Binder substitutions against Schizosaccharomyces Ammecr1

The starting design is a 64-residue minibinder that rests three strands against Schizosaccharomyces Ammecr1, or possibly one domain of it. All structures and outcomes here are computed, not measured.

Target: MEEKQYCYFCFEVVSATLEHRRIRNHADWKSWTDEVPLFVKFFFKQRLRKQLRGCIGTFQPRPLHVNLRYFSQQAAFHDDRFHPITVAELPFLECGIDLLVNFEPIDDPLDWVVGVHGLSIEFYVDRIRYSATYLPSVAAEQGWTQKETLLSLIRKSGFYGIPRNLKIQATRYQSSQVECSFEEYFKIVNRL

Starting design: MRFTPRVLATGPIRARNEAGRLEDFTWYLVQIRDDRGRAAAYLYLARDEADFRAFVADTIRSLQ

Folding the sequences together gives this model.
């Protein structure tokens, strides 16, 4: 699938870093110029267990190849929750990418679907901007309604004052997910 | 210009008041829409319904 090329690229970036070499040209990745916010994830998989190994991303829309290159390295080597990924781990990894798409301002902060949309809010208190976002999976995993999610986002924004009067600006969005294993990537690059 | 308020959600909440003491409020999420179709949503913690109605009236006045 064409979307799997993004995961292959992330593995190529990480592998090239670990092997102290240049990225091979397995795809025309410099042509991926659409500005897409994204998160890159790595999972360590043994048998049927799959554990998060790194996850870093951005809500800033920059050229897709730029974001993929940067955040593959951030997720692999600079997620402070984990030690940097090693060469020995590569065969056991899966790469996942959340592409953030379909951003829609909404007049009603509850006008989004749990399990389908992420929600982003923004508001001002005394000219100070507060903002927070949840990825689409969060409310569903927590068992939250739209109402509970909104209240949680206000706290996540770092606003701990008395929320007596907040003018809420809300945006819903979606995540397009693509995954591949290191094994899939390895087969592709060894055929070239 | 006319403004139409619509309560989107409401519920009980305990929050600290101006004196720093916990107080029972009713939170309201209210949408205020103008006659051109533009809308804004507000979260307000009210002591009672009269407090909420005053907030809505004051907010509409400020938008005039």
């Amino acid at each position: 699938m064409e979307e799997k090329q993004y995961c292959y690229f992330c593995f190529e970036v990480v592998s090239a870093t670990l092997e102290h070499r240049r990225i091979r040209n397995h795809a025309d990745w410099k042509s991926w110029t659409d500005e897409v916010p994204l998160f890159v994830k790595f999972f360590f998989k043994q048998r049927l267990r799959k554990q998060l190994r790194g996850c870093i991303g951005t809500f800033q829309p920059r050229p897709l190849h730029v974001n993929l290159r940067y955040f593959s390295q951030q997720a692999a080597f600079h997620d402070d929750r984990f030690h940097p990924i090693t060469v020995a781990e590569l065969p056991f990894l899966e790469c996942g990418i959340d592409l953030l798409v379909n951003f829609e301002p909404i007049d009603d902060p509850l006008d989004w679907v749990v399990g389908v949309h992420g929600l982003s809010i923004e508001f001002y208190v005394d000219r100070i901007r507060y903002s927070a976002t949840y990825l689409p999976s969060v409310a569903a995993e927590q068992g939250w309604t739209q109402k509970e999610t909104l209240l949680s986002l206000i706290r996540k924004s770092g606003f701990y004052g008395i929320p007596r009067n907040l003018k809420i600006q809300a945006t819903r969005y979606q995540s397009s997910q693509v995954e591949c294993s290191f094994e899939e990537y390895f087969k592709i690059v060894n055929r070239l | 210009m006319r403004f139409t308020p619509r309560v989107l959600a409401t519920g009980p909440i305990r929050a600290r008041n101006e004196a720093g003491r916990l107080e029972d409020f009713t939170w309201y999420l209210v949408q205020i829409r103008d006659d051109r179709g533009r809308a804004a949503a507000y979260l307000y913690l009210a002591r009672d319904e009269a407090d909420f109605r005053a907030f809505v009236a004051d907010t509409i006045r400020s938008l005039q």

The binder's third strand pairs backbone to backbone with target Arg164, Leu166 and Ile168. Its second strand covers target Pro109, Leu110, Lys147, Leu150 and Leu151. Residues numbered above 100 are always the target's, and the rest the binder's. Each design is compared with the reference, the best so far.

1. Does p.Leu8Gly with p.Phe55Tyr compromise binding? Yes, predicted binding suffers. In the reference, first-strand Leu8 lies against target Asp108 and helix residue Phe55 against Asn165. This design cannot be placed reliably. Glycine may loosen the strand, but either substitution could be responsible.

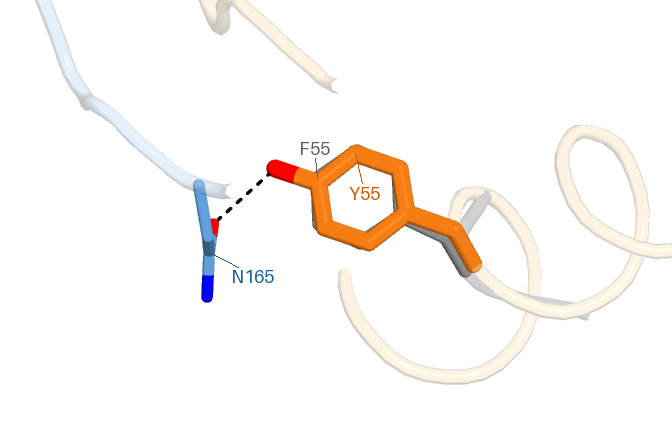
The p.Phe55Tyr site beside target Asn165, with the old side chain gray, the new one orange and target residues blue. Only one of the repeated predictions is pictured each time, with dashes for its possible hydrogen bonds; the text follows the consensus of the predictions, so the two can differ.

2. Might p.Leu8Arg with p.Thr10Trp make a weaker binder? Yes, a weaker one is predicted. Leu8 meets target Asp108, and nearby Thr10 forms a backbone hydrogen bond to Lys147. Arginine could in principle pair with the aspartate, but no dependable pose emerges to show it.

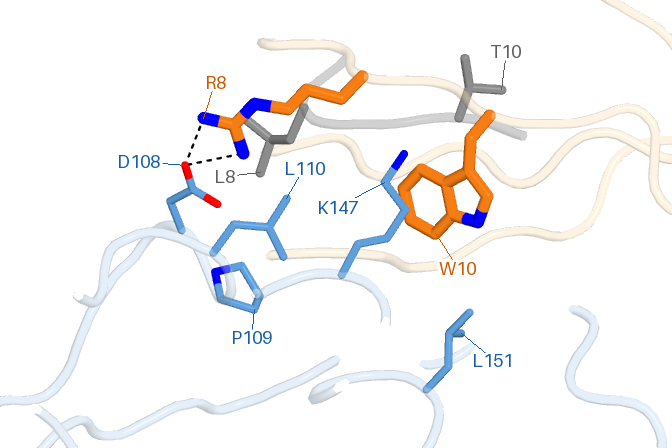
Substitutions p.Leu8Arg and p.Thr10Trp near target Asp108 and Lys147.

3. Should p.Arg16Tyr with p.Asn17Phe go into affinity maturation? No, the pair seems to undermine predicted binding. Both first-strand positions originally graze target Ile162. Tyr16 still does, while Phe17 settles against Ile162 and Arg164. The added contact leaves the decline unexplained.

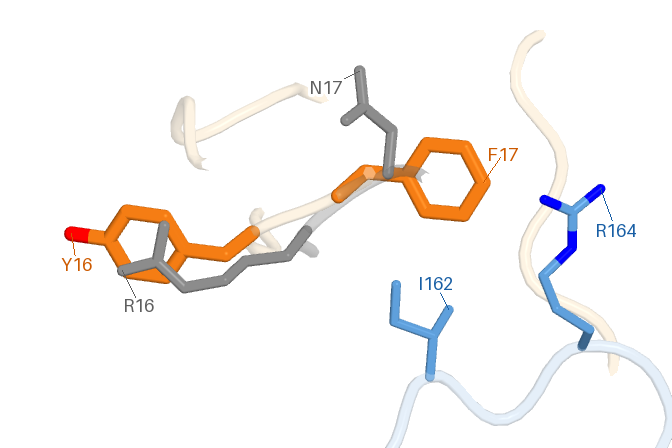
Substitutions p.Arg16Tyr and p.Asn17Phe with target Ile162 and Arg164.

4. How does p.Leu29Lys with p.Arg33Lys alter recognition of the target? Modelled recognition worsens sharply, and the placement becomes uncertain. On the second strand, Arg33 only brushes target Asp107, whereas Leu29 sits against Pro109, Leu110 and Leu150. A charge in that nonpolar patch is the likelier cause.

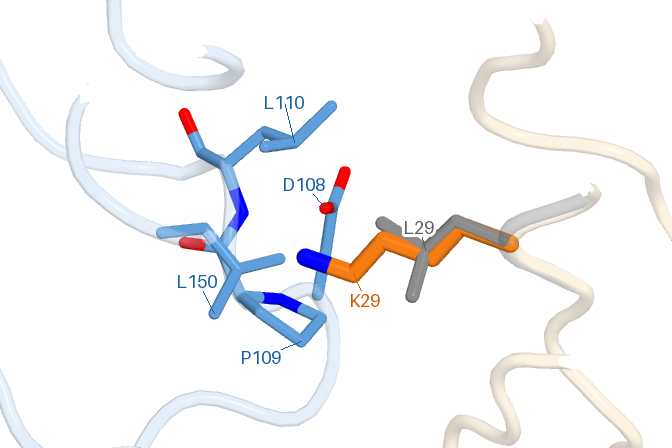
The p.Leu29Lys site, overlaid on the reference pose, with target Pro109, Leu110 and Leu150.

5. Is the design with p.Gly37Arg and p.Leu43Asp a poorer binder? Yes, far poorer by prediction, with no trustworthy pose. On the third strand, Gly37 skims target Asp107, while Leu43 meets Leu166 through both backbone and side chain. Aspartate probably suits this greasy neighbour badly, though Arg37 may contribute.

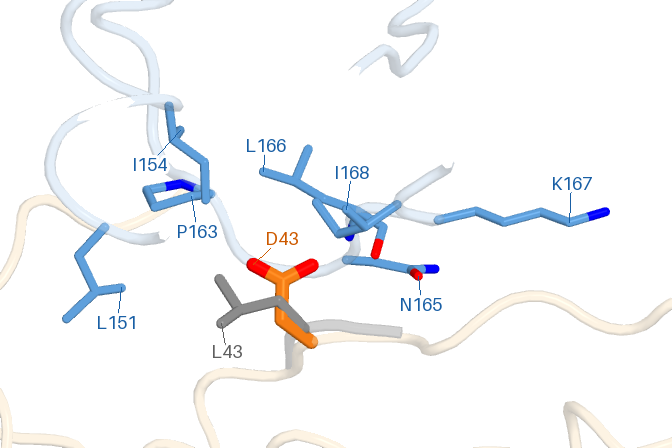
The p.Leu43Asp site, overlaid on the reference pose, with target Leu151, Ile154 and Leu166.

6. Does p.Phe55Lys compromise binding? No, it strengthens predicted binding and enters the reference. The helix position gives up target Asn165 and lightly touches Ile162 and Arg164. Elsewhere, Phe25 gains Ile162, Tyr42 gains Asn165, and Asp58 forms a salt bridge with Arg164. That arginine loses its contact with Tyr44 and a hydrogen bond to Leu45's backbone, but also escapes the like charge of Arg47. The benefit may lie in this rearrangement.

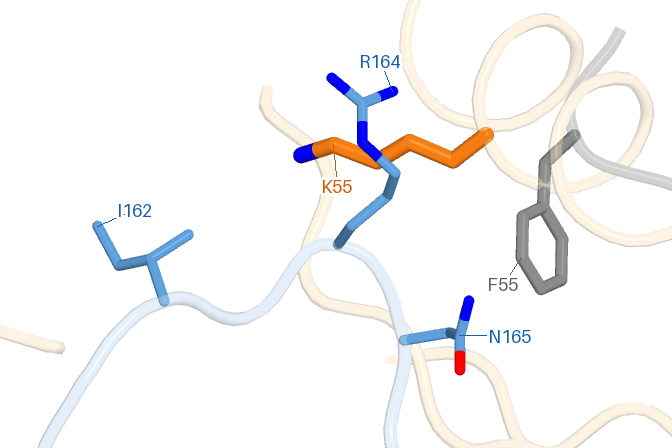
Substitution p.Phe55Lys with target Ile162, Arg164 and Asn165.

7. Might p.Tyr44Glu make a weaker binder? Yes, a much weaker one is expected. Third-strand Tyr44 rests on target Asn165, and with glutamate the binder finds no convincing position. The ring's broad surface apparently offers more than a negative charge near Arg164.

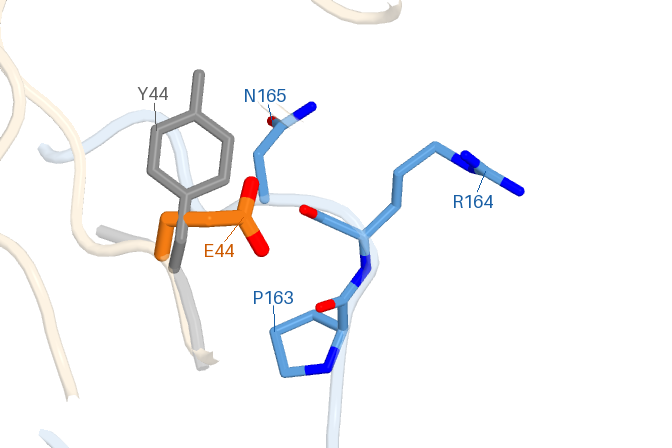
Substitution p.Tyr44Glu, overlaid on the reference pose, with target Arg164 and Asn165.

8. Should p.Phe25Ile with p.Ala40Ser go forward? No, computed binding declines. Second-strand Phe25 covers target Ile162, a contact the shorter isoleucine fails to hold. On the third strand, Ala40 grazes Asp107 and Lys167, and serine keeps only the latter. Either change could matter.

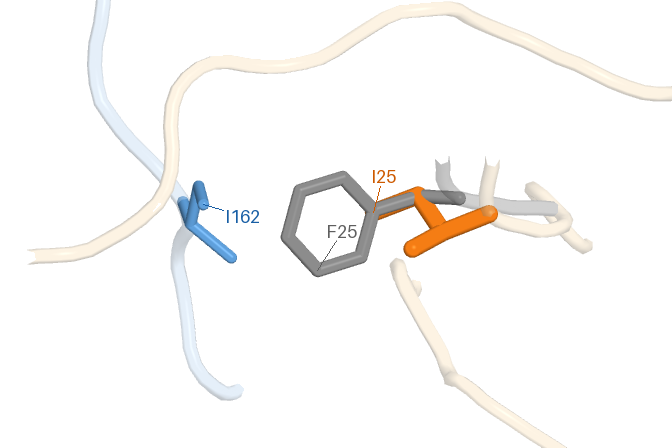
The p.Phe25Ile site beside target Ile162.

9. How does p.Ala15Lys with p.Phe25Leu alter recognition? Predicted recognition deteriorates greatly, leaving the pose unresolved. First-strand Ala15 has no lasting target contact, while Phe25 again loses the ring that covers Ile162. That loss may hurt, as may a long, charged residue at 15.

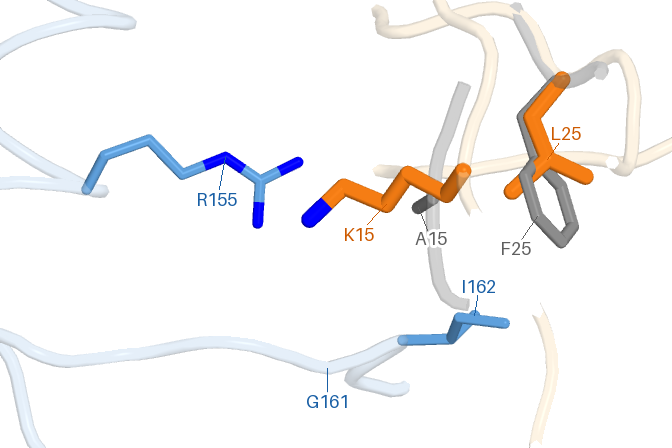
Substitutions p.Ala15Lys and p.Phe25Leu, overlaid on the reference pose, with target Arg155 and Ile162.

10. Is the design with p.Ala40Ser and p.Ala41Thr a poorer binder? Yes, it is modelled as far poorer. Thr41 keeps alanine's contact with target Pro109 and backbone pairing with Ile168, adding a hydrogen bond to Asp107's backbone. Ser40 now presses on Lys167, and Tyr42 gains Leu166. These gains do not account for the drop.

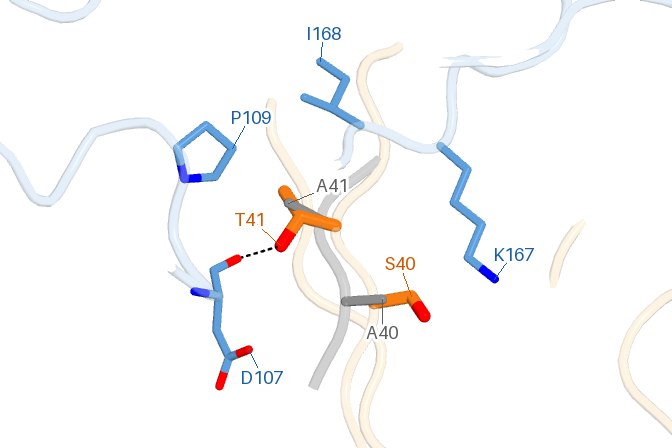
Substitutions p.Ala40Ser and p.Ala41Thr with target Asp107, Pro109, Lys167 and Ile168.

11. Does p.Gln31Ser with p.Ala41His compromise binding? Yes, severely, according to the prediction, which gives no firm placement. Second-strand Gln31 only skims target Asp107 and Asp108 in the reference. Ala41 lies against Pro109 within the strand pairing, where histidine may be too bulky.

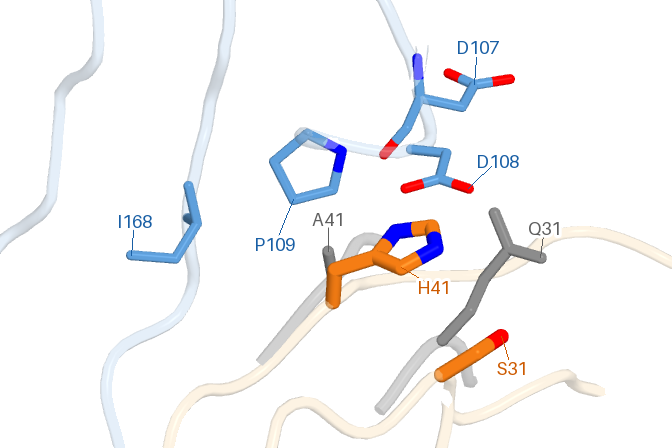
Substitutions p.Gln31Ser and p.Ala41His with target Asp107, Asp108, Pro109 and Ile168.

12. Might p.Leu43Phe with p.Leu45Val make a weaker binder? Not weaker but stronger by prediction, so both join the reference. Leu43 contacts target Ile154 and Leu166. Phenylalanine keeps these and the backbone pairing, and also reaches Leu151 and Ile168. Val45 retains Ile162 and adds Pro163. Fuller nonpolar packing plausibly explains the gain, though the credit cannot be divided.

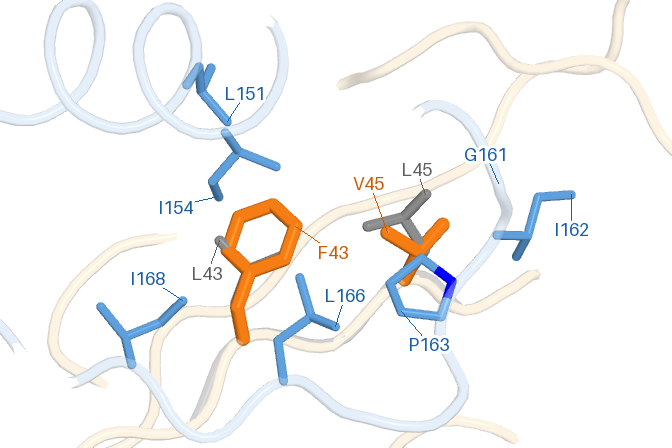
Substitutions p.Leu43Phe and p.Leu45Val with target Leu151, Ile154, Ile162, Pro163, Leu166 and Ile168.

13. Should p.Ile13Leu with p.Ala15Val go forward? No, expected binding falls steeply and the pose is doubtful. On the reference's first strand, Ile13 brushes target Arg155 and Ala15 now nestles against Ile162. Valine may crowd that spot, though Leu13 is not tested separately.

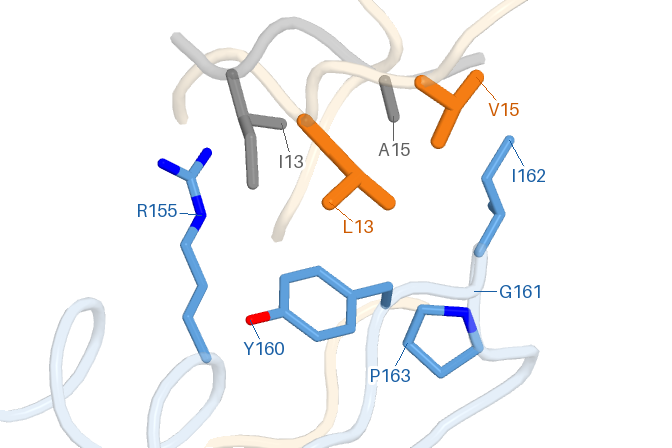
Substitutions p.Ile13Leu and p.Ala15Val, overlaid on the reference pose, with target Arg155 and Ile162.

14. How does p.Asn17Thr with p.Asp58Glu alter recognition? Predicted recognition improves, and the reference takes both. Thr17 grazes target Ile162 as asparagine does. In the helix, Asp58 no longer holds a steady contact, whereas the longer glutamate just reaches Arg164. Arg14 also gains a backbone hydrogen bond to Arg155, so the benefit may be indirect.

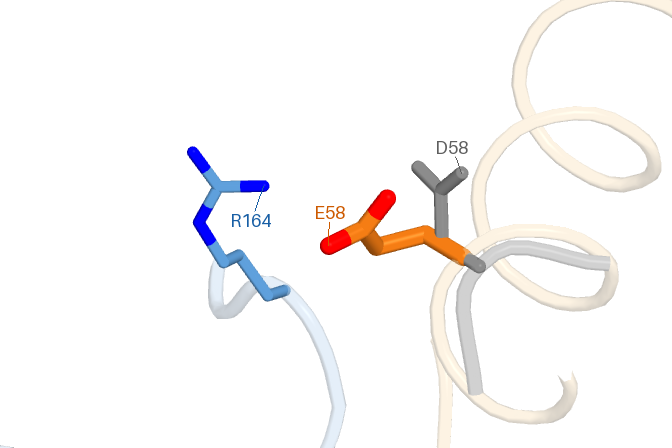
The p.Asp58Glu site beside target Arg164.

15. Is the design with p.Leu29His and p.Tyr44His a poorer binder? Yes, much poorer in the computation, and not reliably placed. Histidine is more polar than the leucine covering target Pro109, Leu110 and Leu150, and smaller than the tyrosine on Asn165. Both contacts may suffer.

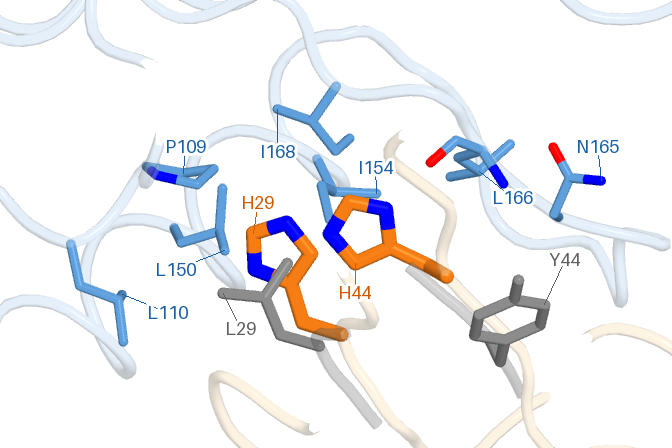
Substitutions p.Leu29His and p.Tyr44His, overlaid on the reference pose, with target Pro109, Leu110, Leu150 and Asn165.

16. Does p.Ala40Val compromise binding? Yes, predicted binding drops heavily, with no credible pose. Ala40 makes only glancing contact with target Asp107 and Lys167, yet this substitution acts alone. A larger side chain may disturb the binder's own packing or the adjacent strand pairing.

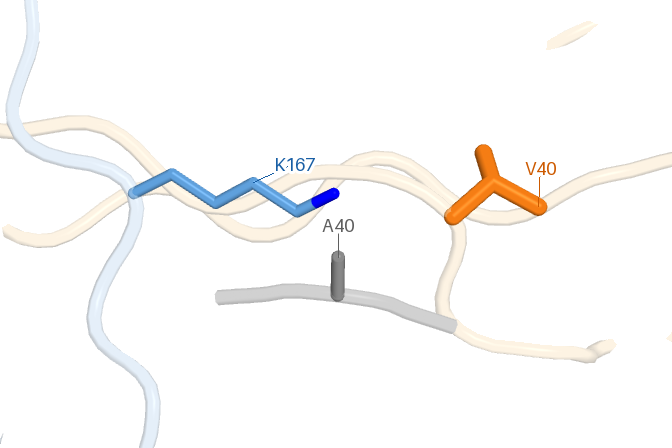
Substitution p.Ala40Val, overlaid on the reference pose, with target Lys167.

17. Might p.Ala40Val with p.Phe43Leu make a weaker binder? Yes, a far weaker one is predicted. Here Val40 rests on target Lys167, while Leu43 keeps Ile154 and Leu166 but lets go of Leu151 and Ile168. Since valine alone is already costly, leucine's share is unclear.

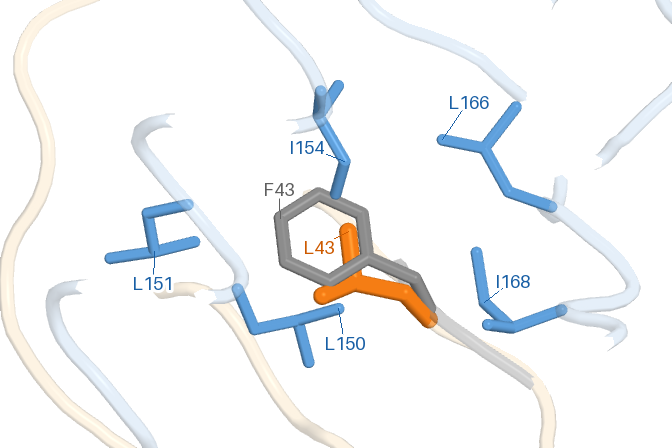
The p.Phe43Leu site with target Leu151, Ile154, Leu166 and Ile168.

18. Should p.Tyr44Gln go forward? No, it seems to undermine modelled binding badly, and the placement is unreliable. Neutral glutamine fares poorly just as glutamate does, suggesting that the problem is losing tyrosine's ring against target Asn165, more than gaining a charge.

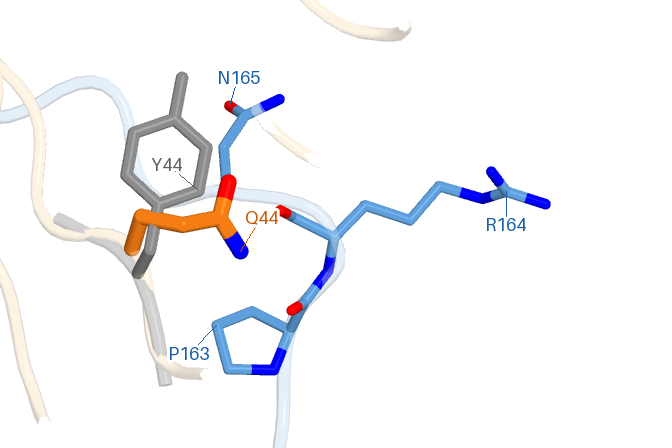
Substitution p.Tyr44Gln, overlaid on the reference pose, with target Arg164 and Asn165.

The best overall is design 14, carrying p.Asn17Thr, p.Leu43Phe, p.Leu45Val, p.Phe55Lys and p.Asp58Glu. It is predicted to bind far better than the start, with a confidently modelled interface.

Final design: MRFTPRVLATGPIRARTEAGRLEDFTWYLVQIRDDRGRAAAYFYVARDEADFRAKVAETIRSLQ

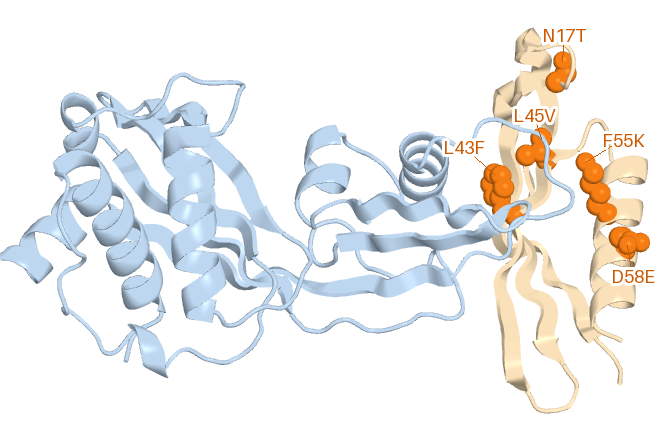
The final complex, with the target pale blue, the binder pale orange and side chains differing from the start as orange spheres.

Against this target, the predictions favor a strand paired with Leu166 and Ile168 and supported by nonpolar side chains. Binder Phe43 spans target Leu151, Ile154, Leu166 and Ile168, and Val45 meets Ile162 and Pro163. Alongside, Leu29 covers Pro109, Leu110 and Leu150, Trp27 covers Lys147 and Leu151, and Phe25 covers Ile162. They also favor tyrosine at 44 against Asn165, lysine over phenylalanine at 55, and alanine at 40.

The predictions argue against valine at 40 and glutamate or glutamine at 44. Less certainly, because those substitutions come in pairs, they discourage polar or charged residues at 29 and 43, removing the ring at 25, and enlarging the alanines at 15 and 41.